Edits to a minibinder against a Clostridium BclA C-terminal domain

A leucine, the second of two adjacent in a loop, marked the binding site on the target, a BclA C-terminal domain-containing protein from Clostridium. The binder was a helical protein of 69 residues. Every structure and binding outcome described here was computed, not measured.

Target sequence: MNSQVYNFYPDPLYVIGTNSNAYQSGNGNFYSITASGLSILGIGTNYLIQLSNPSGTNKTLYLYKFSMSITGTSIGVTMTFIRNGSFTTAGTSVTPVNTNFALTAPSSIAIVKHGSSTPIGSTIVLTTVQTTQIYTENIDSIIAMPPNTTLLIQITSSVALLQTIAINLFSYEF

Starting binder sequence: SNPQERQLRLLARVAERLSREIADRVRRFYDFFRENGHLDDALVAELMAIQERYGERIEAELRREEAAQ

Predicted starting complex, target first:
């Protein structure tokens, strides 16, 4: 967010600058989405995280950062962000957590679920291959999700044995 | 057709070359998955423990199975 500052006569103007993340967090607009113990077994197996901004909300979701950690004997996945991707099974719901500790936790507009299922959608926004334990993507708000949109994060195993996965996704909404 | 079911069946077969105890446990994971469509958290933890101990041997046997086809 850019702001304009005006100086008033005769006193000097004192300006306290803040970055947009601190501004969003301070206003209660920033959320953390965390899921762990996600299991993926067998080459070609998908694990899916669906983030939804439902129709009828008055806010846009902006993705800030995504991280993923993997435990396994061998580690290998392809991770793909699919614009307006989805899956139909109920899965496991995750409640986004407001990152401003001073607030009674307002509800996020985001609906989040995850599960092992068949992905729907093919418009790829981001793809990467991960063979190490930790991956971090600084999305830095370049993904904007207006009402009635979804994002599907598809994690596909490239190794035979079990891997367990934890994810952290940071978003803000206004 | 389900990749997890297929993988569990293959793991059960491969585990027979390691230990009867391990093979019996992996077969129970396969049977549970076939009946329920998933493994619960306790079974996932047991499978991870087997992999911590036997993972390299299991992978070697899986590669051997693949080469034989």
């Amino acid at each position: 967010m850019n702001s304009q500052v005006y100086n008033f006569y005769p006193d000097p103007l004192y300006v306290i600058g803040t970055n947009s993340n601190a501004y969003q967090s301070g206003n209660g607009n920033f959320y953390s989405i965390t899921a762990s113990g996600l299991s993926i077994l067998g080459i070609g197996t998908n694990y899916l995280i669906q983030l939804s901004n439902p129709s009828g909300t008055n806010k846009t979701l902006y993705l800030y950062k995504f991280s993923m950690s993997i435990t396994g004997t061998s580690i290998g996945v392809t991770m793909t962000f699919i614009r307006n991707g989805s899956f139909t099974t109920a899965g496991t719901s995750v409640t986004p957590v407001n990152t401003n500790f001073a607030l009674t936790a307002p509800s996020s507009i985001a609906i989040v679920k995850h599960g092992s299922s068949t992905p729907i959608g093919s418009t790829i926004v981001l793809t990467t291959v991960q063979t190490t334990q930790i991956y971090t993507e600084n999305i830095d708000s370049i993904i904007a999700m207006p009402p009635n949109t979804t994002l599907l994060i598809q994690i596909t195993s490239s190794v035979a044995l079990l891997q367990t996965i934890a994810i952290n996704l940071f978003s803000y909404e206004f | 057709s389900n990749p997890q079911e297929r993988q569990l069946r293959l793991l059960a077969r491969v585990a027979e070359r390691l230990s009867r105890e391990i093979a019996d446990r992996v077969r129970r994971f396969y049977d549970f998955f076939r009946e329920n469509g998933h493994l619960d958290d306790a079974l996932v933890a047991e499978l991870m423990a087997i992999q911590e101990r036997y993972g390299e041997r299991i992978e070697a046997e899986l590669r051997r199975e693949e080469a034989a086809q």

That leucine, Leu162, and its neighbour Leu161 faced the binder's third helix, while a second target loop, carrying Leu41, met the N-terminal loop and first helix. Each variant was compared with the parent, the best design up to that point. Edited residues belong to the binder and their contacts to the target.

1. The first variant had arginine in place of Glu56, a third-helix residue that grazed Thr73. The predicted change in binding was an increase, and the variant became the parent. Arginine also only grazed Thr73, so the contacts did not explain the benefit of reversing the charge.

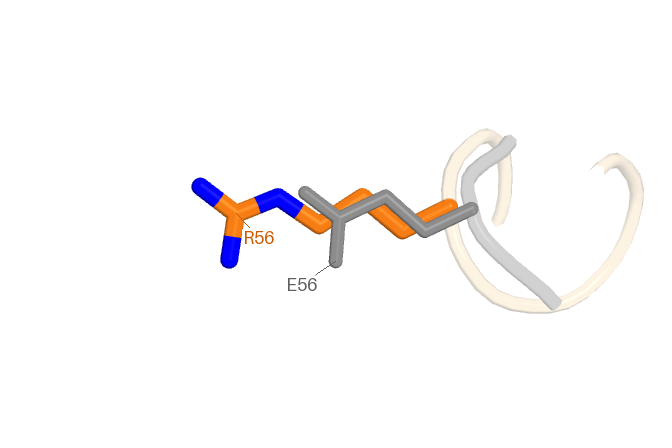
Arginine in place of Glu56, with the old side chain gray and the new one orange; target residues, blue in these close-ups, are too distant to appear. In every panel, a dashed line is a polar contact in that particular model; the text counts only contacts that most of the models share.

2. Phenylalanine stood in place of Pro3, which brushed Ile43 and Thr45, and asparagine in place of Gln4, which rested on Thr45 and hydrogen-bonded to Ser116. These N-terminal edits seemed to hurt predicted binding and were dropped. Phe3 reached Leu41 and Leu162, and the binder's Asn2 met Tyr47 and Ser116, but the shorter Asn4 lost the Ser116 bond. The binder's Gln7 also lost its bond to the Ala160 backbone, and its Met48 left Thr164. The losses may have outweighed the new packing.

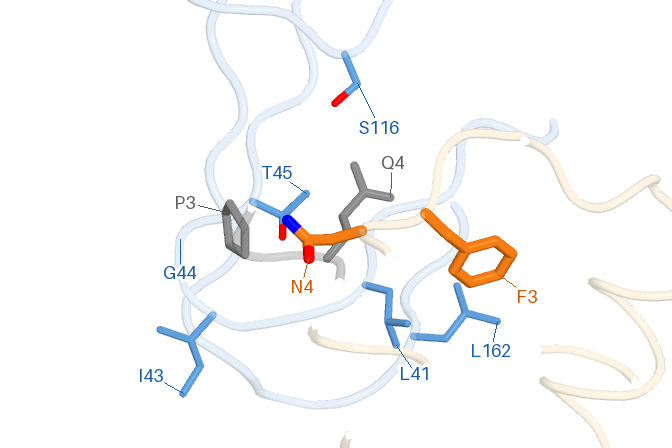
Phenylalanine in place of Pro3 and asparagine in place of Gln4, with target Leu41, Thr45, Ser116 and Leu162.

3. In the third helix, phenylalanine was put in place of Leu47, which lay against Leu162, and aspartate in place of Leu62, which skimmed Ala160 and Leu161. The variant probably bound far worse, according to the prediction, and was discarded. It could not be placed reliably on the target. A bulky ring or a charge beside this nonpolar loop could each have been responsible.

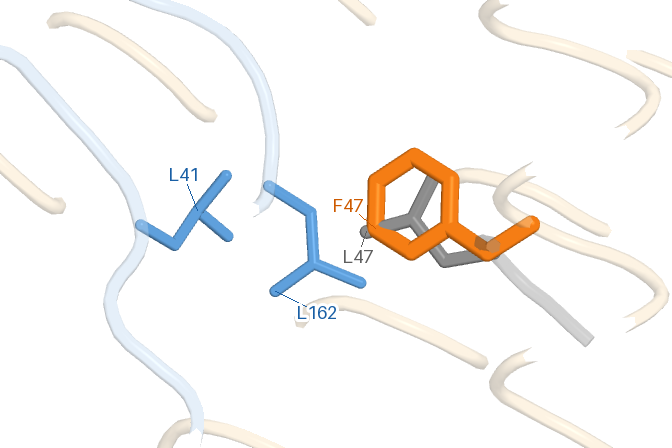
Phenylalanine in place of Leu47, with target Leu41 and Leu162.

4. Isoleucine was tried in place of Gln4, the partner of Thr45 and Ser116, with phenylalanine in place of Gln7, which lay against Leu41, Gly42 and Ala160 and bonded to the Ala160 backbone. For this pair, modelled binding got much worse, and the parent stood. No dependable complex emerged. Neither new side chain could form hydrogen bonds, and the ring may have fitted poorly between the target's loops.

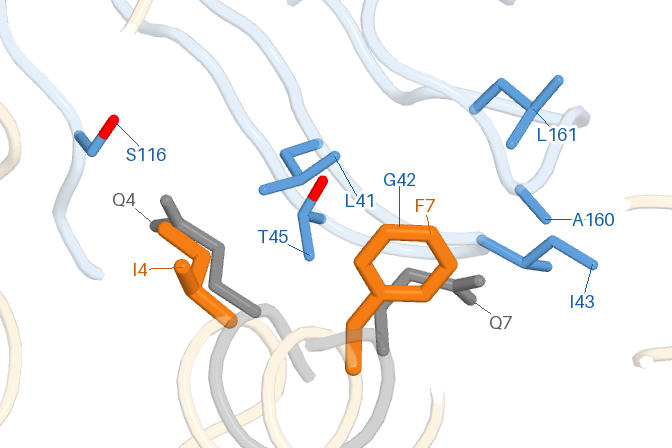
Isoleucine in place of Gln4 and phenylalanine in place of Gln7, with target Leu41, Gly42, Ser116 and Ala160.

5. This variant carried leucine in place of Gln51, which lay across Leu161 and Leu162 and hydrogen-bonded to the Leu162 backbone, and isoleucine in place of the peripheral Leu62. With both applied, expected binding went down sharply, and neither was kept. The binder's position became uncertain. Leucine cannot satisfy a backbone polar group as an amide can, which made position 51 the likelier cause, though it was not tested alone.

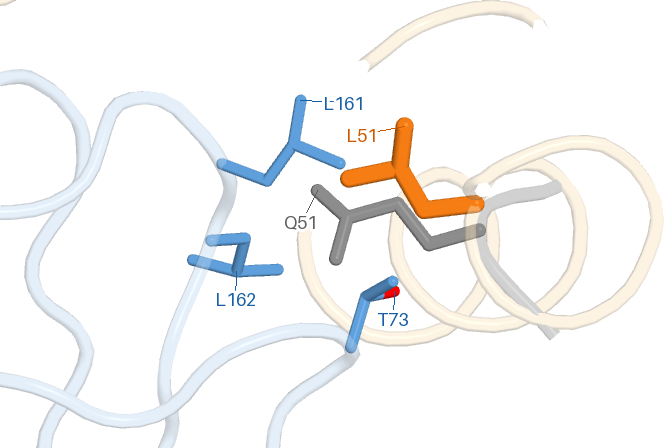
Leucine in place of Gln51, with target Thr73, Leu161 and Leu162.

6. Lysine was placed instead of Gln4, which contacted Thr45 and Ser116, and methionine instead of Leu47, which contacted Leu162. The computed change was a decrease in binding, leaving the parent unchanged. Met47 still packed against Leu162, but Lys4 made no Ser116 bond and hardly reached Thr45. The binder's Gln7 lost both Leu41 and its Ala160 bond, suggesting a loosening near the N-terminus.

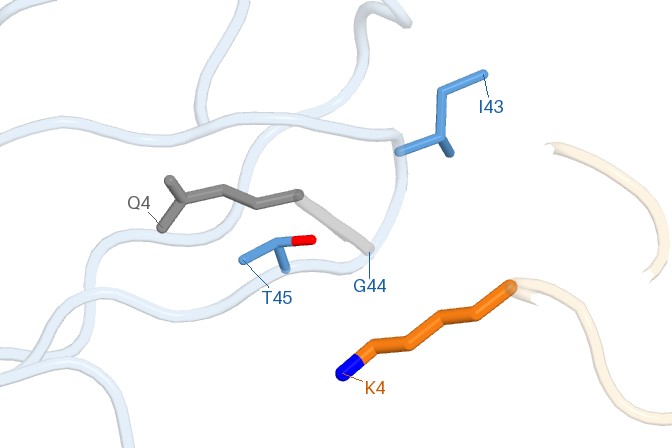
Lysine in place of Gln4, with target Ile43, Gly44 and Thr45.

7. A single edit put glycine in place of Glu59, a third-helix residue that hydrogen-bonded to Ser74 and leaned on Leu161. It seemed to hurt predicted binding severely and was rejected. No trustworthy arrangement was found. Glycine removed both the carboxylate and the carbon chain behind it, and may also have weakened the helix.

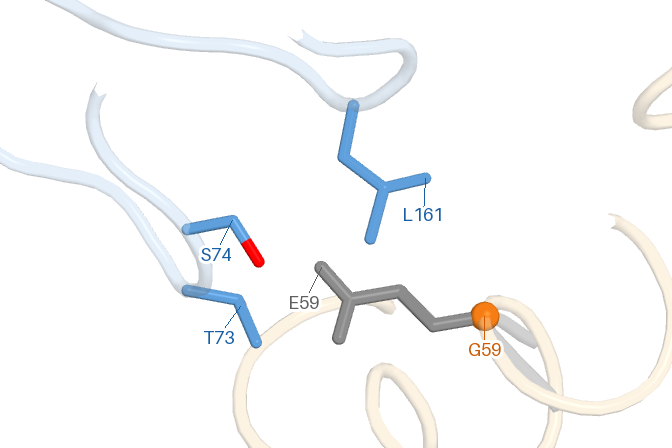
Glycine in place of Glu59, with target Thr73, Ser74 and Leu161.

8. Phenylalanine in place of Ile58, which rested on Leu161, accompanied leucine in place of Glu59, the partner of Ser74 and Leu161. This variant probably bound much worse, as modelled, and was set aside. Its placement was unresolved. Leucine favors helices but cannot bond to Ser74, so both substitutions at 59 were consistent with a need for that bond, although crowding by Phe58 remained possible.

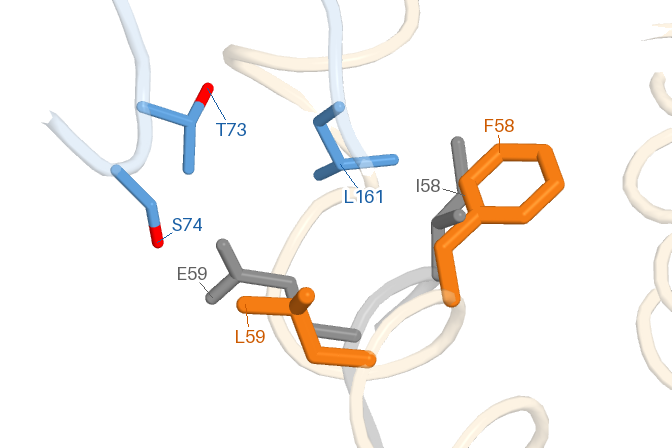
Phenylalanine in place of Ile58 and leucine in place of Glu59, with target Thr73, Ser74 and Leu161.

9. Isoleucine in place of Gln4, which met Thr45 and Ser116, was now paired with alanine in place of Val44, a third-helix residue resting on Ser39. Here predicted binding got worse, and the parent was retained. Ile4 packed against Leu41 and Thr45 without the Ser116 bond, Ala44 only brushed Ser39 and Leu162, and the binder's Met48 shifted from Thr164 to Gly72. Alanine may have left its space underfilled. The survival of a defined complex with Ile4 also cast suspicion on Phe7 in variant 4.

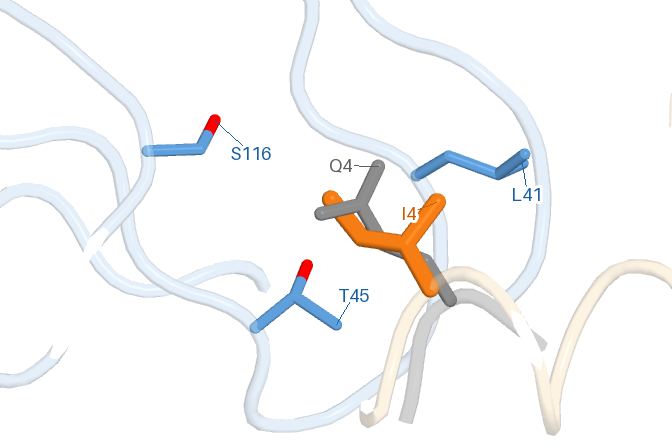
Isoleucine in place of Gln4, with target Leu41, Thr45 and Ser116.

10. Valine was introduced in place of Pro3, lightly touching Ile43 and Thr45, and methionine in place of Leu11, a first-helix residue just reaching Leu41 and Leu161. With these edits, expected binding went up, and both passed into the new parent. Val3 settled against Gly42 and Met11 against Leu161. Methionine's longer, flexible chain plausibly closed a gap, and valine may have freed the loop, but their contributions were not separated.

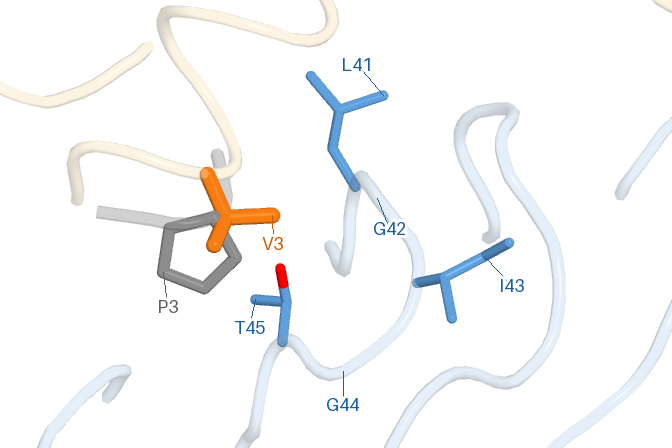
Valine in place of Pro3, with target Leu41, Gly42, Ile43 and Thr45.

11. Tyrosine stood in place of Gln7, which lay against Leu41, Gly42 and Ala160, and asparagine in place of Gly55, which sat at the edge of Thr73 and Leu161. The predicted change was a large decrease in binding, and the edits were abandoned. No credible binding mode remained. As in variant 4, a ring at position 7 may have been too bulky, though adding a side chain at 55 could also have crowded the interface.

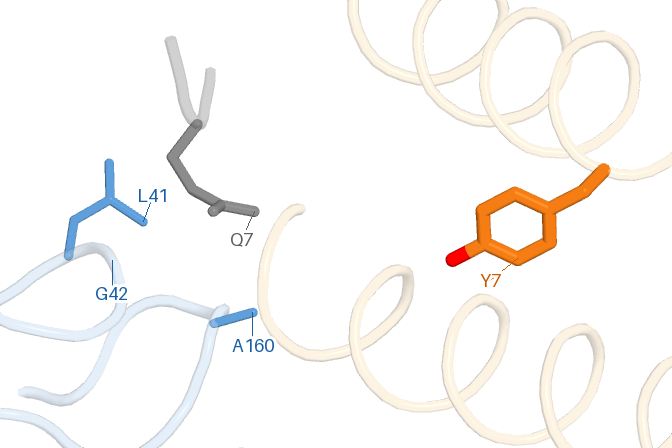
Tyrosine in place of Gln7, with target Leu41, Gly42 and Ala160.

12. Aspartate was put in place of Gln4, which in this parent rested on Leu41 and Thr45, and isoleucine in place of Val44, which rested on Ser39. The pair seemed to help modelled binding and defined the next parent. Ile44 kept Ser39 and reached Leu162, while Asp4 and the binder's Asn2 both formed backbone-to-backbone hydrogen bonds with Leu41. Elsewhere in the binder, Asn2 gained Ser116 and Met11 gained Leu41, whereas Val3 left Gly42 and Leu8 left Leu41. Backbone pairing and fuller packing at 44 were both plausible causes.

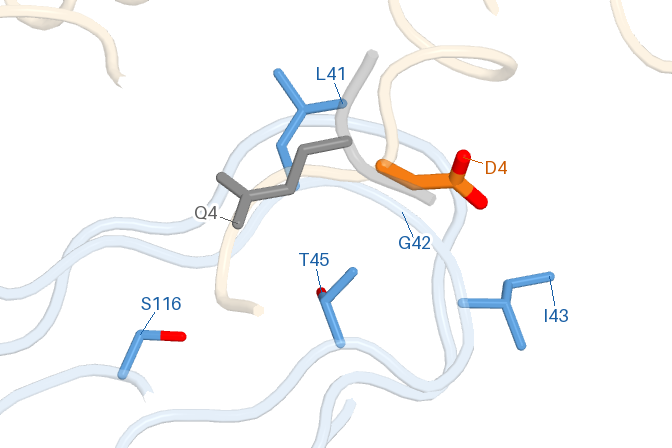
Aspartate in place of Gln4, with target Leu41, Gly42, Thr45 and Ser116.

13. This variant had isoleucine in place of Leu47, against Leu162, and phenylalanine in place of Met48, against Thr71, Leu162 and Thr164. By the prediction it probably bound far worse, and it went no further. The complex was poorly defined. Both edits preserved hydrophobicity, so the likely problem was shape, since branching near the backbone and a rigid ring each leave less freedom to fit around Leu162.

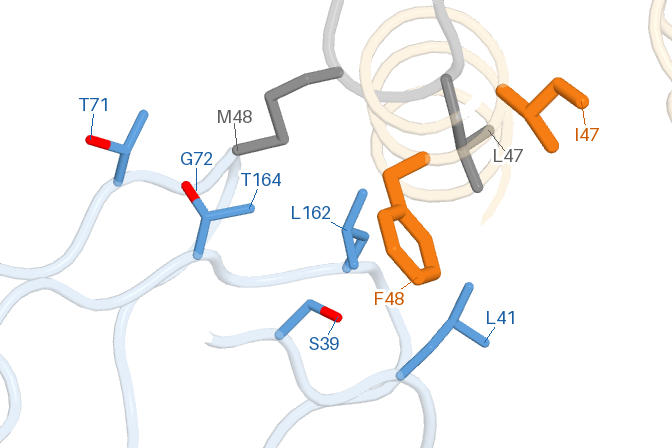
Isoleucine in place of Leu47 and phenylalanine in place of Met48, with target Thr71, Leu162 and Thr164.

14. Glutamine alone was tried in place of Asn2. The asparagine side chain hydrogen-bonded to the side chain and backbone of Ser39 and packed against Ile40 and Ser116, while its backbone bonded to Leu41 and Ser116. With this edit, computed binding got much worse, and the parent held. Gln2 made backbone bonds to Ser39, Leu41 and Ser116, but its side chain lay against Thr45, Asn46 and Ser116, giving up Ile40 and the Ser39 bonds. The binder's Glu59 also left Thr73. One extra methylene apparently made the amide too long for its niche.

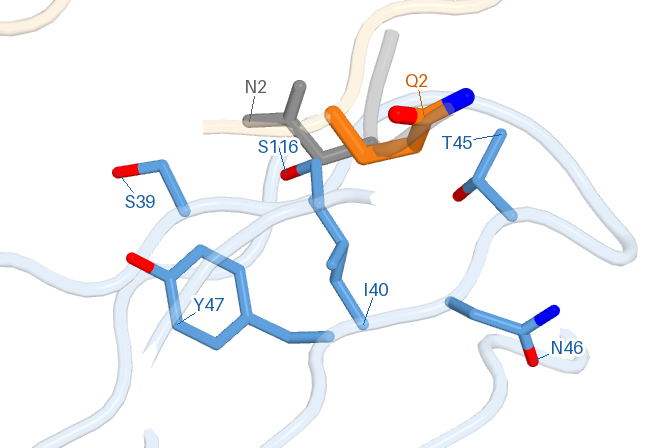
Glutamine in place of Asn2, with target Ser39, Ile40, Thr45, Asn46 and Ser116.

15. Leucine in place of Asn2, the partner of Ser39, Ile40, Leu41 and Ser116, was combined with threonine in place of Asp4, whose backbone paired with Leu41. Once these were applied, expected binding went down steeply, and they were not retained. The binder had no reliable placement. Leucine resembles asparagine in size but cannot bond to Ser39, in keeping with the glutamine result, although Thr4 may have contributed.

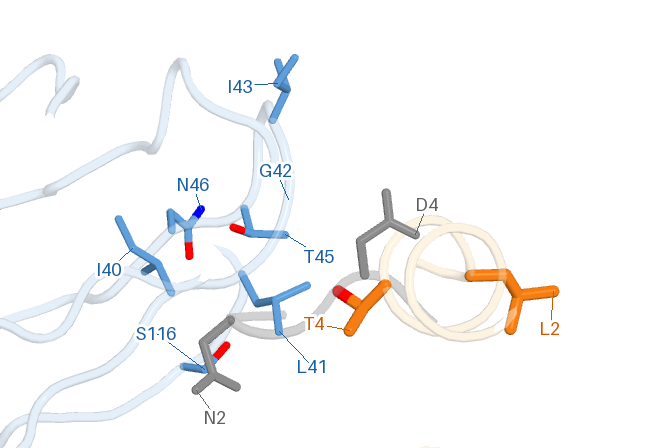
Leucine in place of Asn2 and threonine in place of Asp4, with target Ile40, Leu41, Thr45 and Ser116.

Variant 12 was the best overall, carrying Val3, Asp4, Met11, Ile44 and Arg56. It was predicted to bind far better than the starting design, with a confidently modelled interface.

Final binder sequence: SNVDERQLRLMARVAERLSREIADRVRRFYDFFRENGHLDDALIAELMAIQERYGRRIEAELRREEAAQ

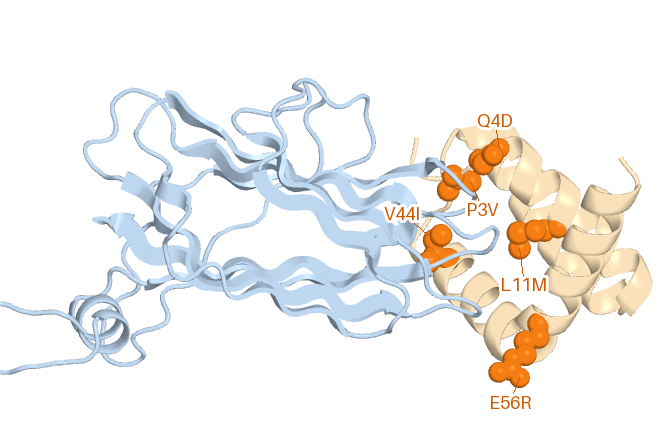
The final complex, with the target pale blue, the binder pale orange and side chains that differ from the start as orange spheres.

The predictions favored a binder that covered the target's Leu41, Leu161 and Leu162 with flexible or moderately sized nonpolar side chains: Val3, Met11, Ile44, Leu47, Met48 and Ile58, with Gln7 lying between the two loops. They also favored precisely placed polar groups, namely binder Asn2 at target Ser39, Gln51 at Thr73 and the Leu162 backbone, and Glu59 at Ser74, together with backbone pairing from Asn2 and Asp4 to Leu41. The clearest things to avoid were lengthening Asn2 and removing the Glu59 side chain, each tested alone. Paired edits further argued against nonpolar replacements at 2, 51 and 59, shrinking residue 44, and aromatic rings at 3, 7, 47, 48 and 58.